# Mutating a nanobody against Culex sterol carrier protein 2

The target is sterol carrier protein 2, a lipid-binding protein from mosquitoes of the Culex pipiens complex. The site spans helical residues, a short strand and the adjoining loops.

Target sequence: MSLKSDEVFAKIAKRLENIDPANRQVQQVYKFRITKDGKVVKNWVMDLKAVKLTESDGDAEATLIMDDEIMFAIGTGAMPAKEAMAQDKMEVEGQVELIFLLEPFIASLK

Starting nanobody (VHH, 114 residues): QVQLQESGGGLVQAGGSLRLSCAASGSLAGAIMTGWYRQAPGKQREFVAISFEGGTLYAGSVKGRFTISRDNAKNTVYLQMNSLEPEDTAVYYCNVLINNVVYWGQGTQVTVSA

The predicted pose of the binder on its target:
Amino acid sequence: MSLKSDEVFAKIAKRLENIDPANRQVQQVYKFRITKDGKVVKNWVMDLKAVKLTESDGDAEATLIMDDEIMFAIGTGAMPAKEAMAQDKMEVEGQVELIFLLEPFIASLK
Amino acid sequence: QVQLQESGGGLVQAGGSLRLSCAASGSLAGAIMTGWYRQAPGKQREFVAISFEGGTLYAGSVKGRFTISRDNAKNTVYLQMNSLEPEDTAVYYCNVLINNVVYWGQGTQVTVSA
């Protein structure tokens, strides 16, 4: 099934193809767990050490869990990620502080 | 460089309260995030609470019982812990994120007896 957030992850994949390895500031592994109606429908691993995005339920240092429409809103700039966290629209697991290193990367996706 | 020192831990009976403090050696004005984590014996360190510009976030197991706060004038982060349960027994660590660097405290022991 096609998800709205698939568009956001396609942008992430394209950005990673063009990343300048010499200027990488974030080298962490993140998992995005996308839900619909409270059920997980897709997992993505964004590996910023290997500079690779994979659709998989693999290992990560931090995991972000949110509804498909929330991920779409964040990835398109319609909602700040911090607002989603503050309003309980995003659940987080693992090394949660690492999520705050992502803001410049997410902002660059427009 | 920022050094963090936790205090306020100790032994408390179930149902009691403690207030943890985390004093920073420098200004917290540039901190994007401040947080508390805990590690029980034989378990992985787990997120407890974080504070950032625009909000706070709590682990489900402590929501409604714990409150994170900050006093910028004192460069100190607090964790108010109410309605403590034996399952809250752990070493509690604070951290801060400043200039893409995460700084950790050394931890303070909290023990909740039945």
């Amino acid at each position: 099934m096609s998800l709205k957030s698939d568009e956001v992850f396609a942008k992430i994949a394209k950005r990673l193809e063009n990343i300048d390895p010499a200027n990488r500031q974030v080298q962490q592994v993140y998992k995005f767990r996308i839900t619909k109606d409270g059920k997980v429908v897709k997992n993505w691993v964004m590996d910023l050490k290997a500079v690779k995005l994979t659709e998989s339920d693999g290992d990560a240092e931090a995991t972000l869990i949110m509804d498909d429409e929330i991920m779409f809103a964040i990835g398109t700039g319609a909602m700040p990620a911090k607002e989603a966290m503050a309003q309980d629209k995003m659940e987080v697991e693992g090394q949660v502080e690492l999520i705050f290193l992502l803001e410049p990367f997410i902002a660059s996706l427009k | 460089q920022v050094q963090l020192q936790e205090s306020g831990g100790g032994l408390v009976q179930a149902g009691g309260s403690l207030r943890l403090s985390c004093a920073a050696s420098g200004s917290l004005a540039g901190a994007i995030m401040t947080g508390w984590y805990r590690q029980a014996p034989g378990k992985q360190r787990e997120f407890v609470a974080i504070s950032f510009e625009g909000g706070t976030l709590y682990a489900g197991s402590v929501k409604g019982r714990f409150t994170i706060s900050r006093d910028n004038a004192k460069n100190t982060v607090y964790l108010q812990m109410n309605s403590l349960e034996p399952e809250d027994t752990a070493v509690y660590y604070c951290n801060v994120l400043i200039n893409n660097v995460v700084y950790w405290g050394q931890g303070t022991q909290v023990t909740v007896s039945a």

Numbering is sequential along each chain rather than by an antibody scheme. All structures and binding effects described here are computed, not measured.

At the start, binder M33, F47, I50, F52, L57, L97 and N100 lie against a surface that includes target K82, A86, V92, V96, E97, F100 and L101. In the binder's framework, Y37 hydrogen-bonds to target V96 and E97, and K63 forms a salt bridge with target D88. Each round mutates the reference, meaning the best design so far, and only a predicted improvement is carried forward.

## Round 1: M33E + F52Y + G55E

Against the target, the M33E + F52Y + G55E form is predicted to perform far worse than the reference. No reliable complex emerges. In the reference, binder M33 rests on target E97 and F100, F52 covers K82, A86 and F100, and G55 grazes A86. Added charges and a hydroxyl may suit this largely nonpolar patch poorly, but their effects cannot be separated.

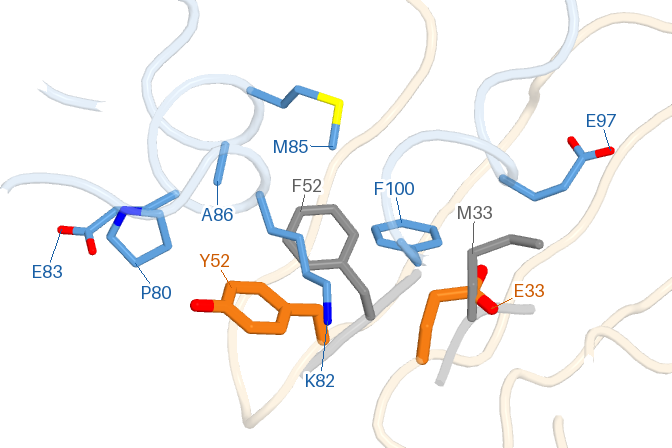
F52Y and M33E near target K82, A86, E97 and F100, with old side chains in gray, new ones in orange and target residues in blue. Throughout, dashed lines are the polar contacts of just the one model drawn; the discussion ignores those that don't recur across predictions.

## Round 2: M33L + V102K

The set M33L + V102K underperforms the reference in the prediction. Binder L33 keeps methionine's contacts with target E97 and F100, while K102 stays against E97 and adds a salt bridge to it. The contacts do not explain the decline, but an extra ion pair evidently guarantees no gain.

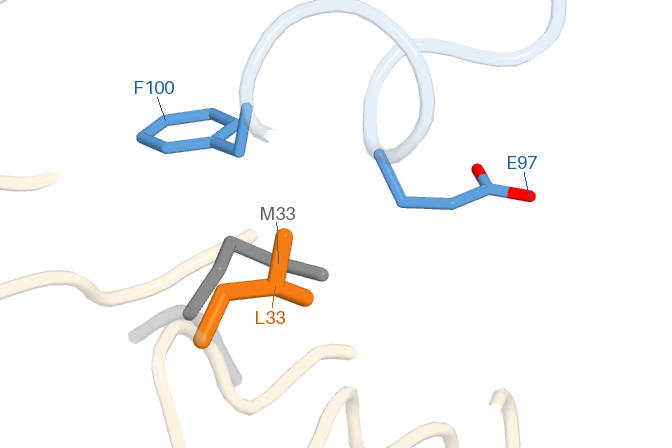
M33L beside target E97 and F100.

## Round 3: F52A + G54D + N100L

Once F52A + G54D + N100L is in the sequence, predicted affinity is far lower. The binder cannot be placed with confidence. Alanine removes the ring that covered target K82, A86 and F100, a plausible cause, although the new charge near target A86 and the leucine at binder position 100 may contribute.

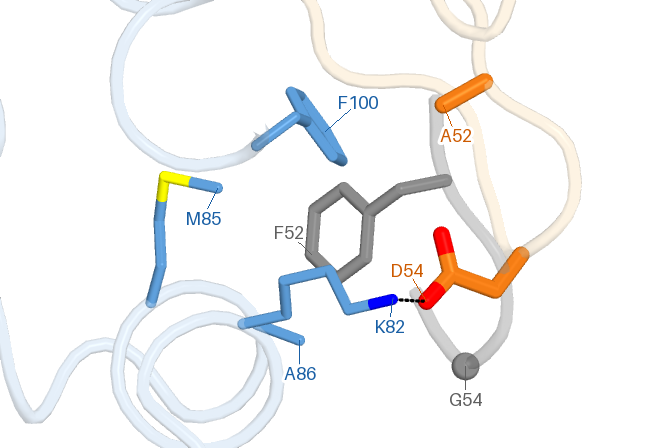
F52A and G54D with target K82, M85, A86 and F100.

## Round 4: I50F + F52V

The I50F + F52V variant's modelled engagement fades sharply, leaving no dependable binding geometry. Binder I50 ordinarily meets target V96 and F100, beside F52. Both replacements are hydrophobic, so shifting bulk from position 52 to position 50 presumably spoils the fit in shape.

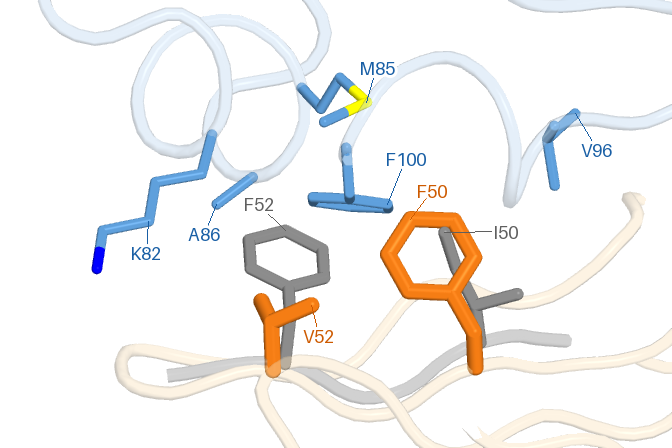
I50F and F52V with target K82, A86, V96 and F100.

## Round 5: I32E + F52W + T56S

I32E + F52W + T56S is probably a neutral change, by computation. The larger ring of binder W52 retains target K82, A86 and F100 and also reaches M85. However, binder E32 trades a faint contact with target F100 for a place near the like-charged E103, and S56 loses threonine's marginal contacts with M85 and A86. These effects may cancel, and the reference stays.

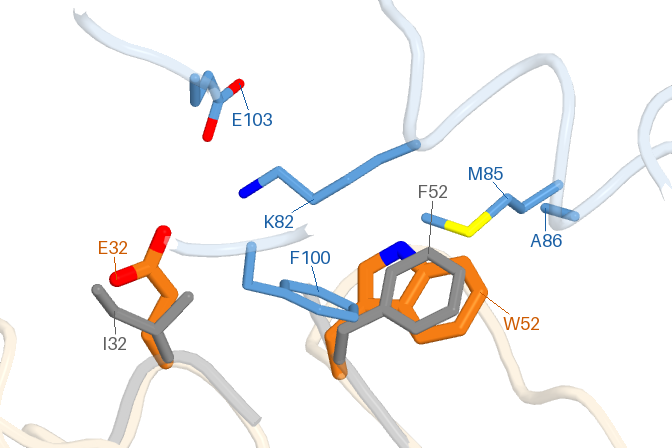
F52W and I32E with target K82, M85, A86, F100 and E103.

## Round 6: G55S + L97V

The G55S + L97V form is predicted to perform worse than the reference. Binder S55 grazes target A86 as glycine did, but the shorter V97 only skims target L101, which leucine pressed against. Binder W104 gains contact with target E97, while L57, K63 and N100 lose target V92, D88 and L101 respectively, suggesting a general loosening.

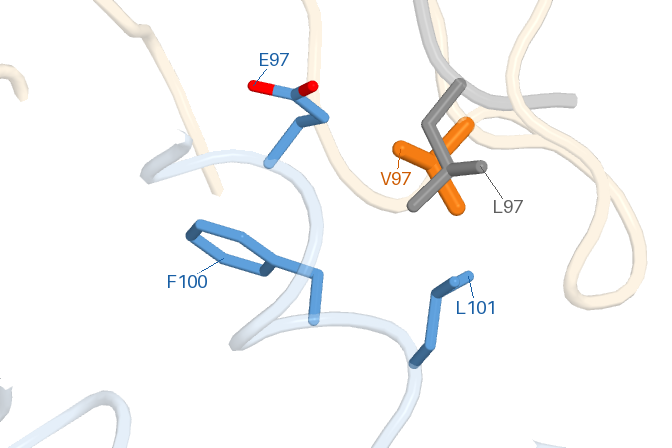
L97V near target E97, F100 and L101.

## Round 7: F52W + L57K

The pair F52W + L57K outperforms the reference in the prediction and replaces it. Binder W52 again reaches target M85. Where L57 lay against target V92, K57 runs along M85 and E91, hydrogen-bonds to the backbone of M85 and M90, and forms salt bridges with D88 and E91. A flexible chain with a positive tip suits this acidic region. Round 5 hints that lysine supplies the gain, though no variant isolates it.

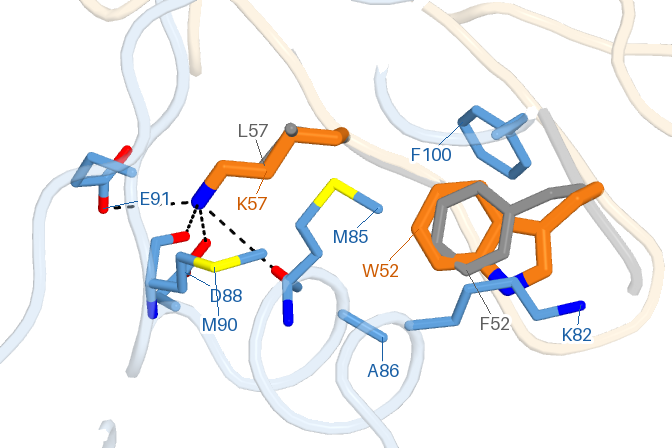
L57K and F52W with target K82, M85, A86, D88, M90, E91 and F100.

## Round 8: W52Q + N100L

With W52Q + N100L in the sequence, expected affinity is far lower. The modelled placement becomes unreliable. Glutamine lacks the broad face that binder W52 presents to target K82, M85, A86 and F100. N100L, beside target L101, also appeared in round 3, so it remains a possible contributor.

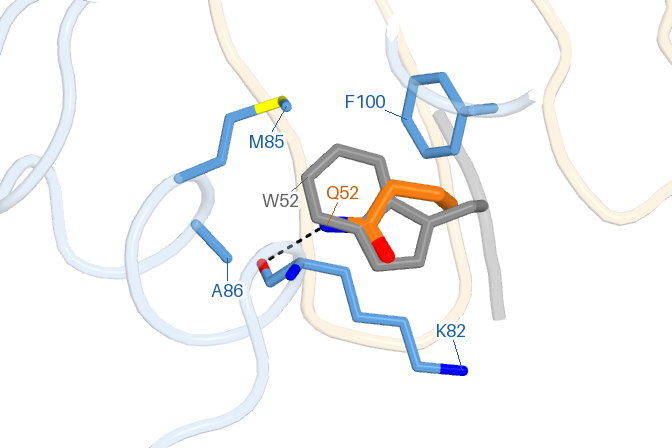
W52Q with target K82, M85, A86 and F100.

## Round 9: W52L + K57I

The W52L + K57I variant's predicted engagement falls steeply. No credible complex forms. Leucine keeps binder position 52 hydrophobic but gives up the ring, and isoleucine cannot reproduce lysine's salt bridges to target D88 and E91 or its hydrogen bonds. Either loss could be responsible.

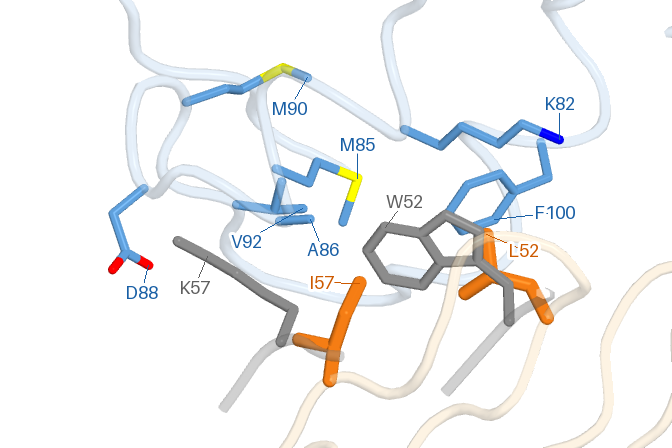
K57I and W52L with target K82, M85, A86, D88, M90 and F100.

## Round 10: G55S + K57R + L97V

G55S + K57R + L97V is predicted to give a worse binder. Despite its charge, binder R57 only brushes target M85, E91 and V92, without lysine's polar bonds. V97 again sits loosely by target L101, and S55 still grazes A86. Binder I32 and E53 gain target F100 and K82, but F47 loses V92 and K63 loses D88. The other two mutations already fared worse together in round 6, so arginine cannot take sole blame.

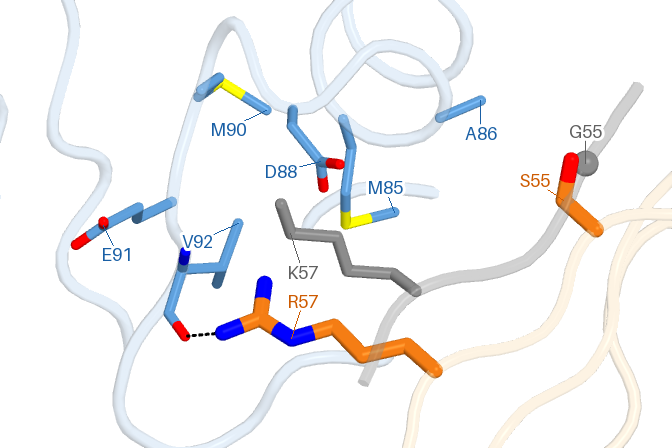
K57R and G55S with target M85, A86, D88, M90, E91 and V92.

## Round 11: W52R + G55S + L97F

Against the target, the W52R + G55S + L97F form is computed to perform far worse than the reference. Its position on the target is uncertain. Binder R52 would bring positive charge to a mostly nonpolar patch beside target K82, a plausible penalty, though the companion mutations cloud the attribution.

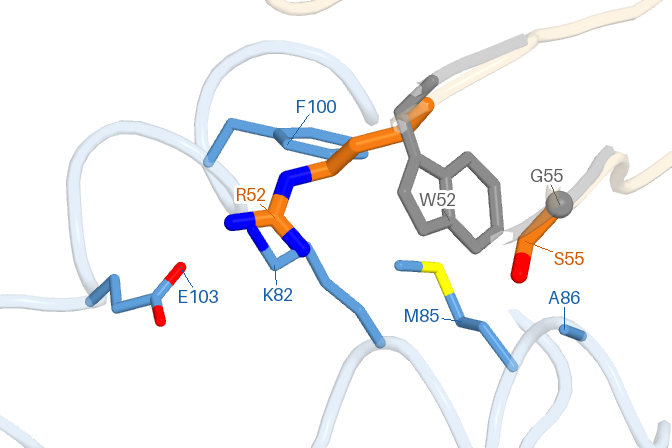
W52R and G55S, with the variant laid onto the earlier design's pose, near target K82, M85, A86, F100 and E103.

## Round 12: M33Y + N100V

The set M33Y + N100V falls below the reference in the prediction. Binder Y33 still meets target E97 and F100, but V100 loses asparagine's contact with target L101. Farther away, binder F47 releases target V92, and K57 loses its bond to M90 and its packing against E91. The bulkier tyrosine may shift the binder.

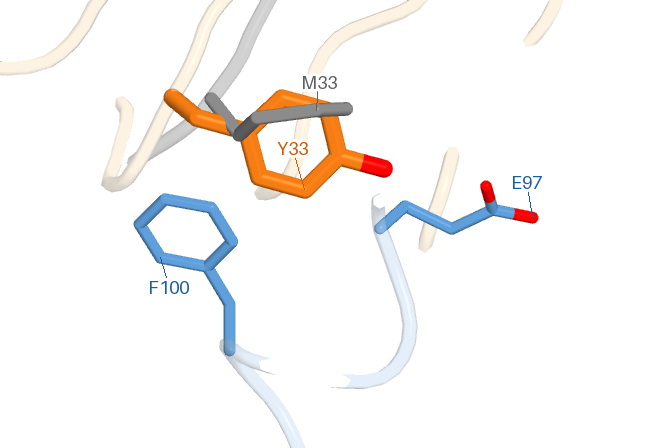
M33Y beside target E97 and F100.

## Round 13: G54F + N95H

Once G54F + N95H is introduced, predicted affinity is lower. Binder F54 gains packing against target K82 and E83, W52 bonds to the K82 backbone, and H95 remains marginal at target E97. Meanwhile, binder Y37 and K57 lose backbone bonds to target E97 and M90, and F47 loses V92. The new contacts seem to come at the expense of established ones.

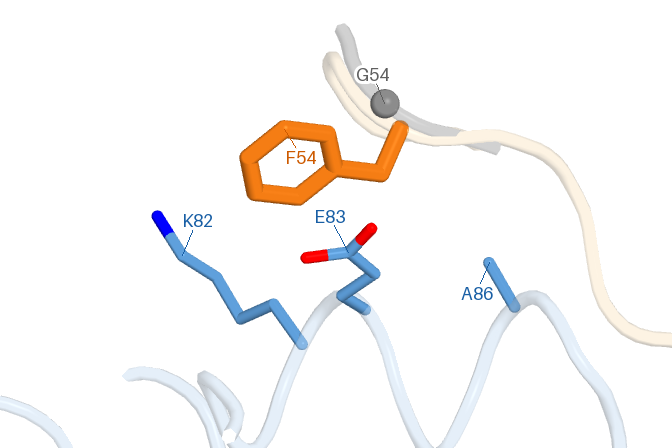
G54F with target K82, E83 and A86.

## Round 14: I32N + T56V + L97F

The I32N + T56V + L97F variant's modelled engagement remains about steady, and the reference stays. Binder N32 and V56 remain peripheral, near target F100 and A86. Binder F97 keeps target L101 and adds F100, while Y37 loses its backbone bond to target E97. A large hydrophobic side chain appears tolerable at binder position 97.

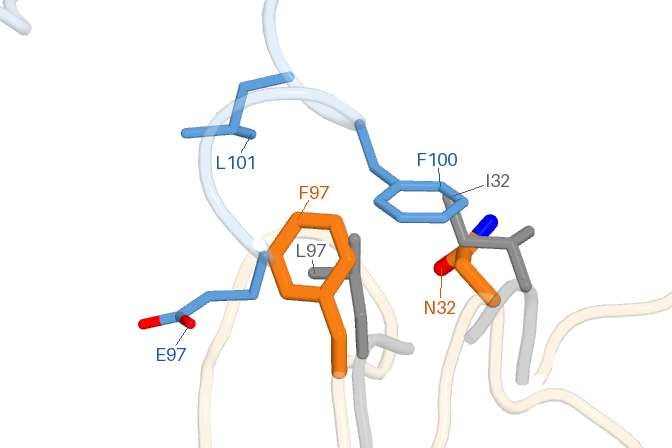
L97F and I32N near target E97, F100 and L101.

## Round 15: M33L + E53D + L97M

M33L + E53D + L97M is predicted to give a better binder and becomes the reference. Binder L33 keeps target E97 and F100, D53 makes no lasting contact, and flexible M97 spans target E97 and L101. Binder I50 now meets target E97, N95 hydrogen-bonds to it, and Y37 lies against target Q95. Y37's backbone bond to E97 and W52's contact with M85 are lost. A closer fit around target E97 may explain the gain, which no single mutation can claim.

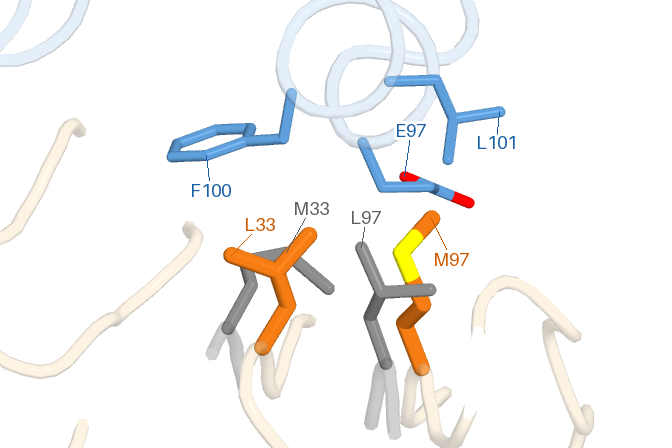
M33L and L97M with target E97, F100 and L101.

## Round 16: M97Q + N100M

The M97Q + N100M form is predicted to perform far worse than the reference. Binder M100 retains target L101, but polar Q97 makes only glancing contacts with target E97, F100 and L101. The gains of binder Y37, I50 and N95 from round 15 reverse, while the contacts lost then return. Weaker hydrophobic packing at position 97 is a likely factor.

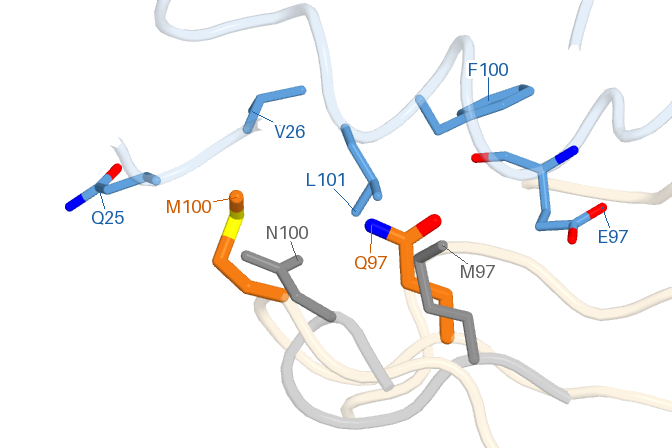
M97Q and N100M with target Q25, V26, E97, F100 and L101.

## Round 17: L33R + V102I

The pair L33R + V102I underperforms the reference by a wide predicted margin. Binder R33 still lies against target E97 and F100 but gains no salt bridge, I102 keeps its contact with E97, and binder N95 loses its hydrogen bond to that residue. These changes seem modest for such a drop; partly burying arginine's charge may be costly.

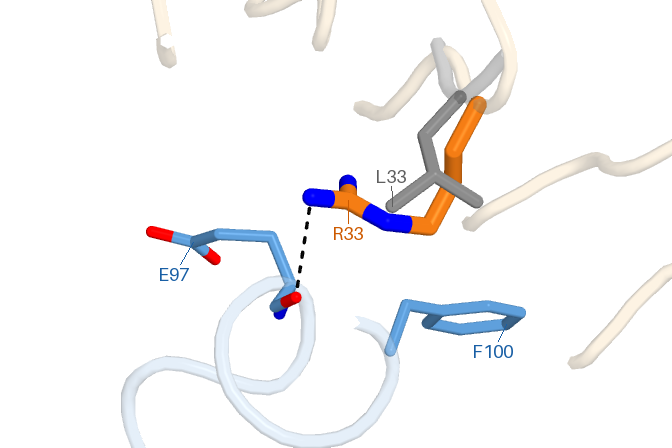
L33R beside target E97 and F100.

## Round 18: I32E + T56S

With I32E + T56S in the sequence, predicted affinity is higher, and both mutations are kept. Neither isoleucine nor glutamate at binder position 32 makes lasting target contact, and S56 grazes target A86 as threonine did. The contacts do not explain the improvement. Both mutations belonged to the neutral set in round 5, so their effect may depend on the surrounding sequence.

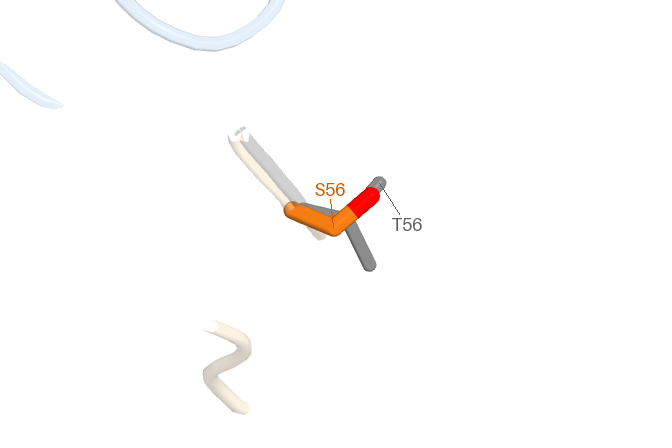
T56S, with no target residue close enough to be drawn.

## The resulting design

The best design is that of round 18, carrying I32E + M33L + F52W + E53D + T56S + L57K + L97M. Its modelled interface is confident, and it is predicted to bind far better than the starting nanobody.

Final sequence: QVQLQESGGGLVQAGGSLRLSCAASGSLAGAELTGWYRQAPGKQREFVAISWDGGSKYAGSVKGRFTISRDNAKNTVYLQMNSLEPEDTAVYYCNVMINNVVYWGQGTQVTVSA

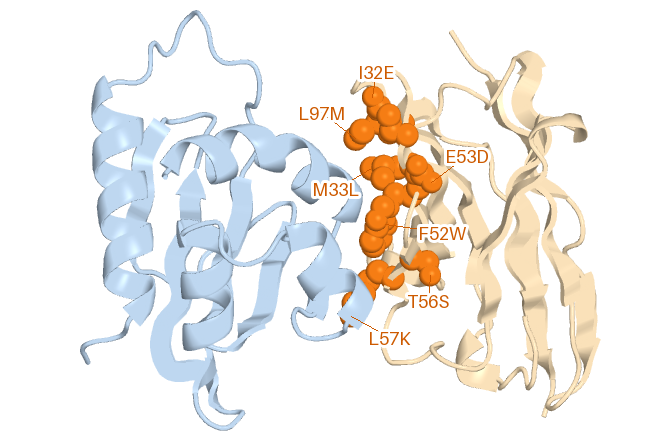
The whole final complex, with the target in pale blue, the binder in pale orange and side chains that differ from the start as orange spheres.

## What the target wants from a binder

The predictions favor phenylalanine or tryptophan at binder position 52, over target K82, A86 and F100. Every other residue tried there, even tyrosine, accompanies the loss of a reliable complex, though always alongside other mutations. At position 57 they favor lysine, which pairs with target D88 and E91 and bonds to the nearby backbone; arginine does not reproduce this in the one variant tried.

Around target E97, F100 and L101, the predictions favor leucine or methionine at binder position 33 and a sizable hydrophobic residue at 97, with methionine in the best design. Binder Y37 and N95 supply hydrogen bonds to target E97, F47 and I50 cover V96, and K63 pairs with D88. Binder N100 and V102 complete the contact with target L101 and E97.

Predicted binding declines in variants with charge or a ring at binder position 33, valine or glutamine at 97, or any tested replacement of G54, G55, N100 or V102. Because these mutations all come in combinations, they are cautions rather than isolated effects.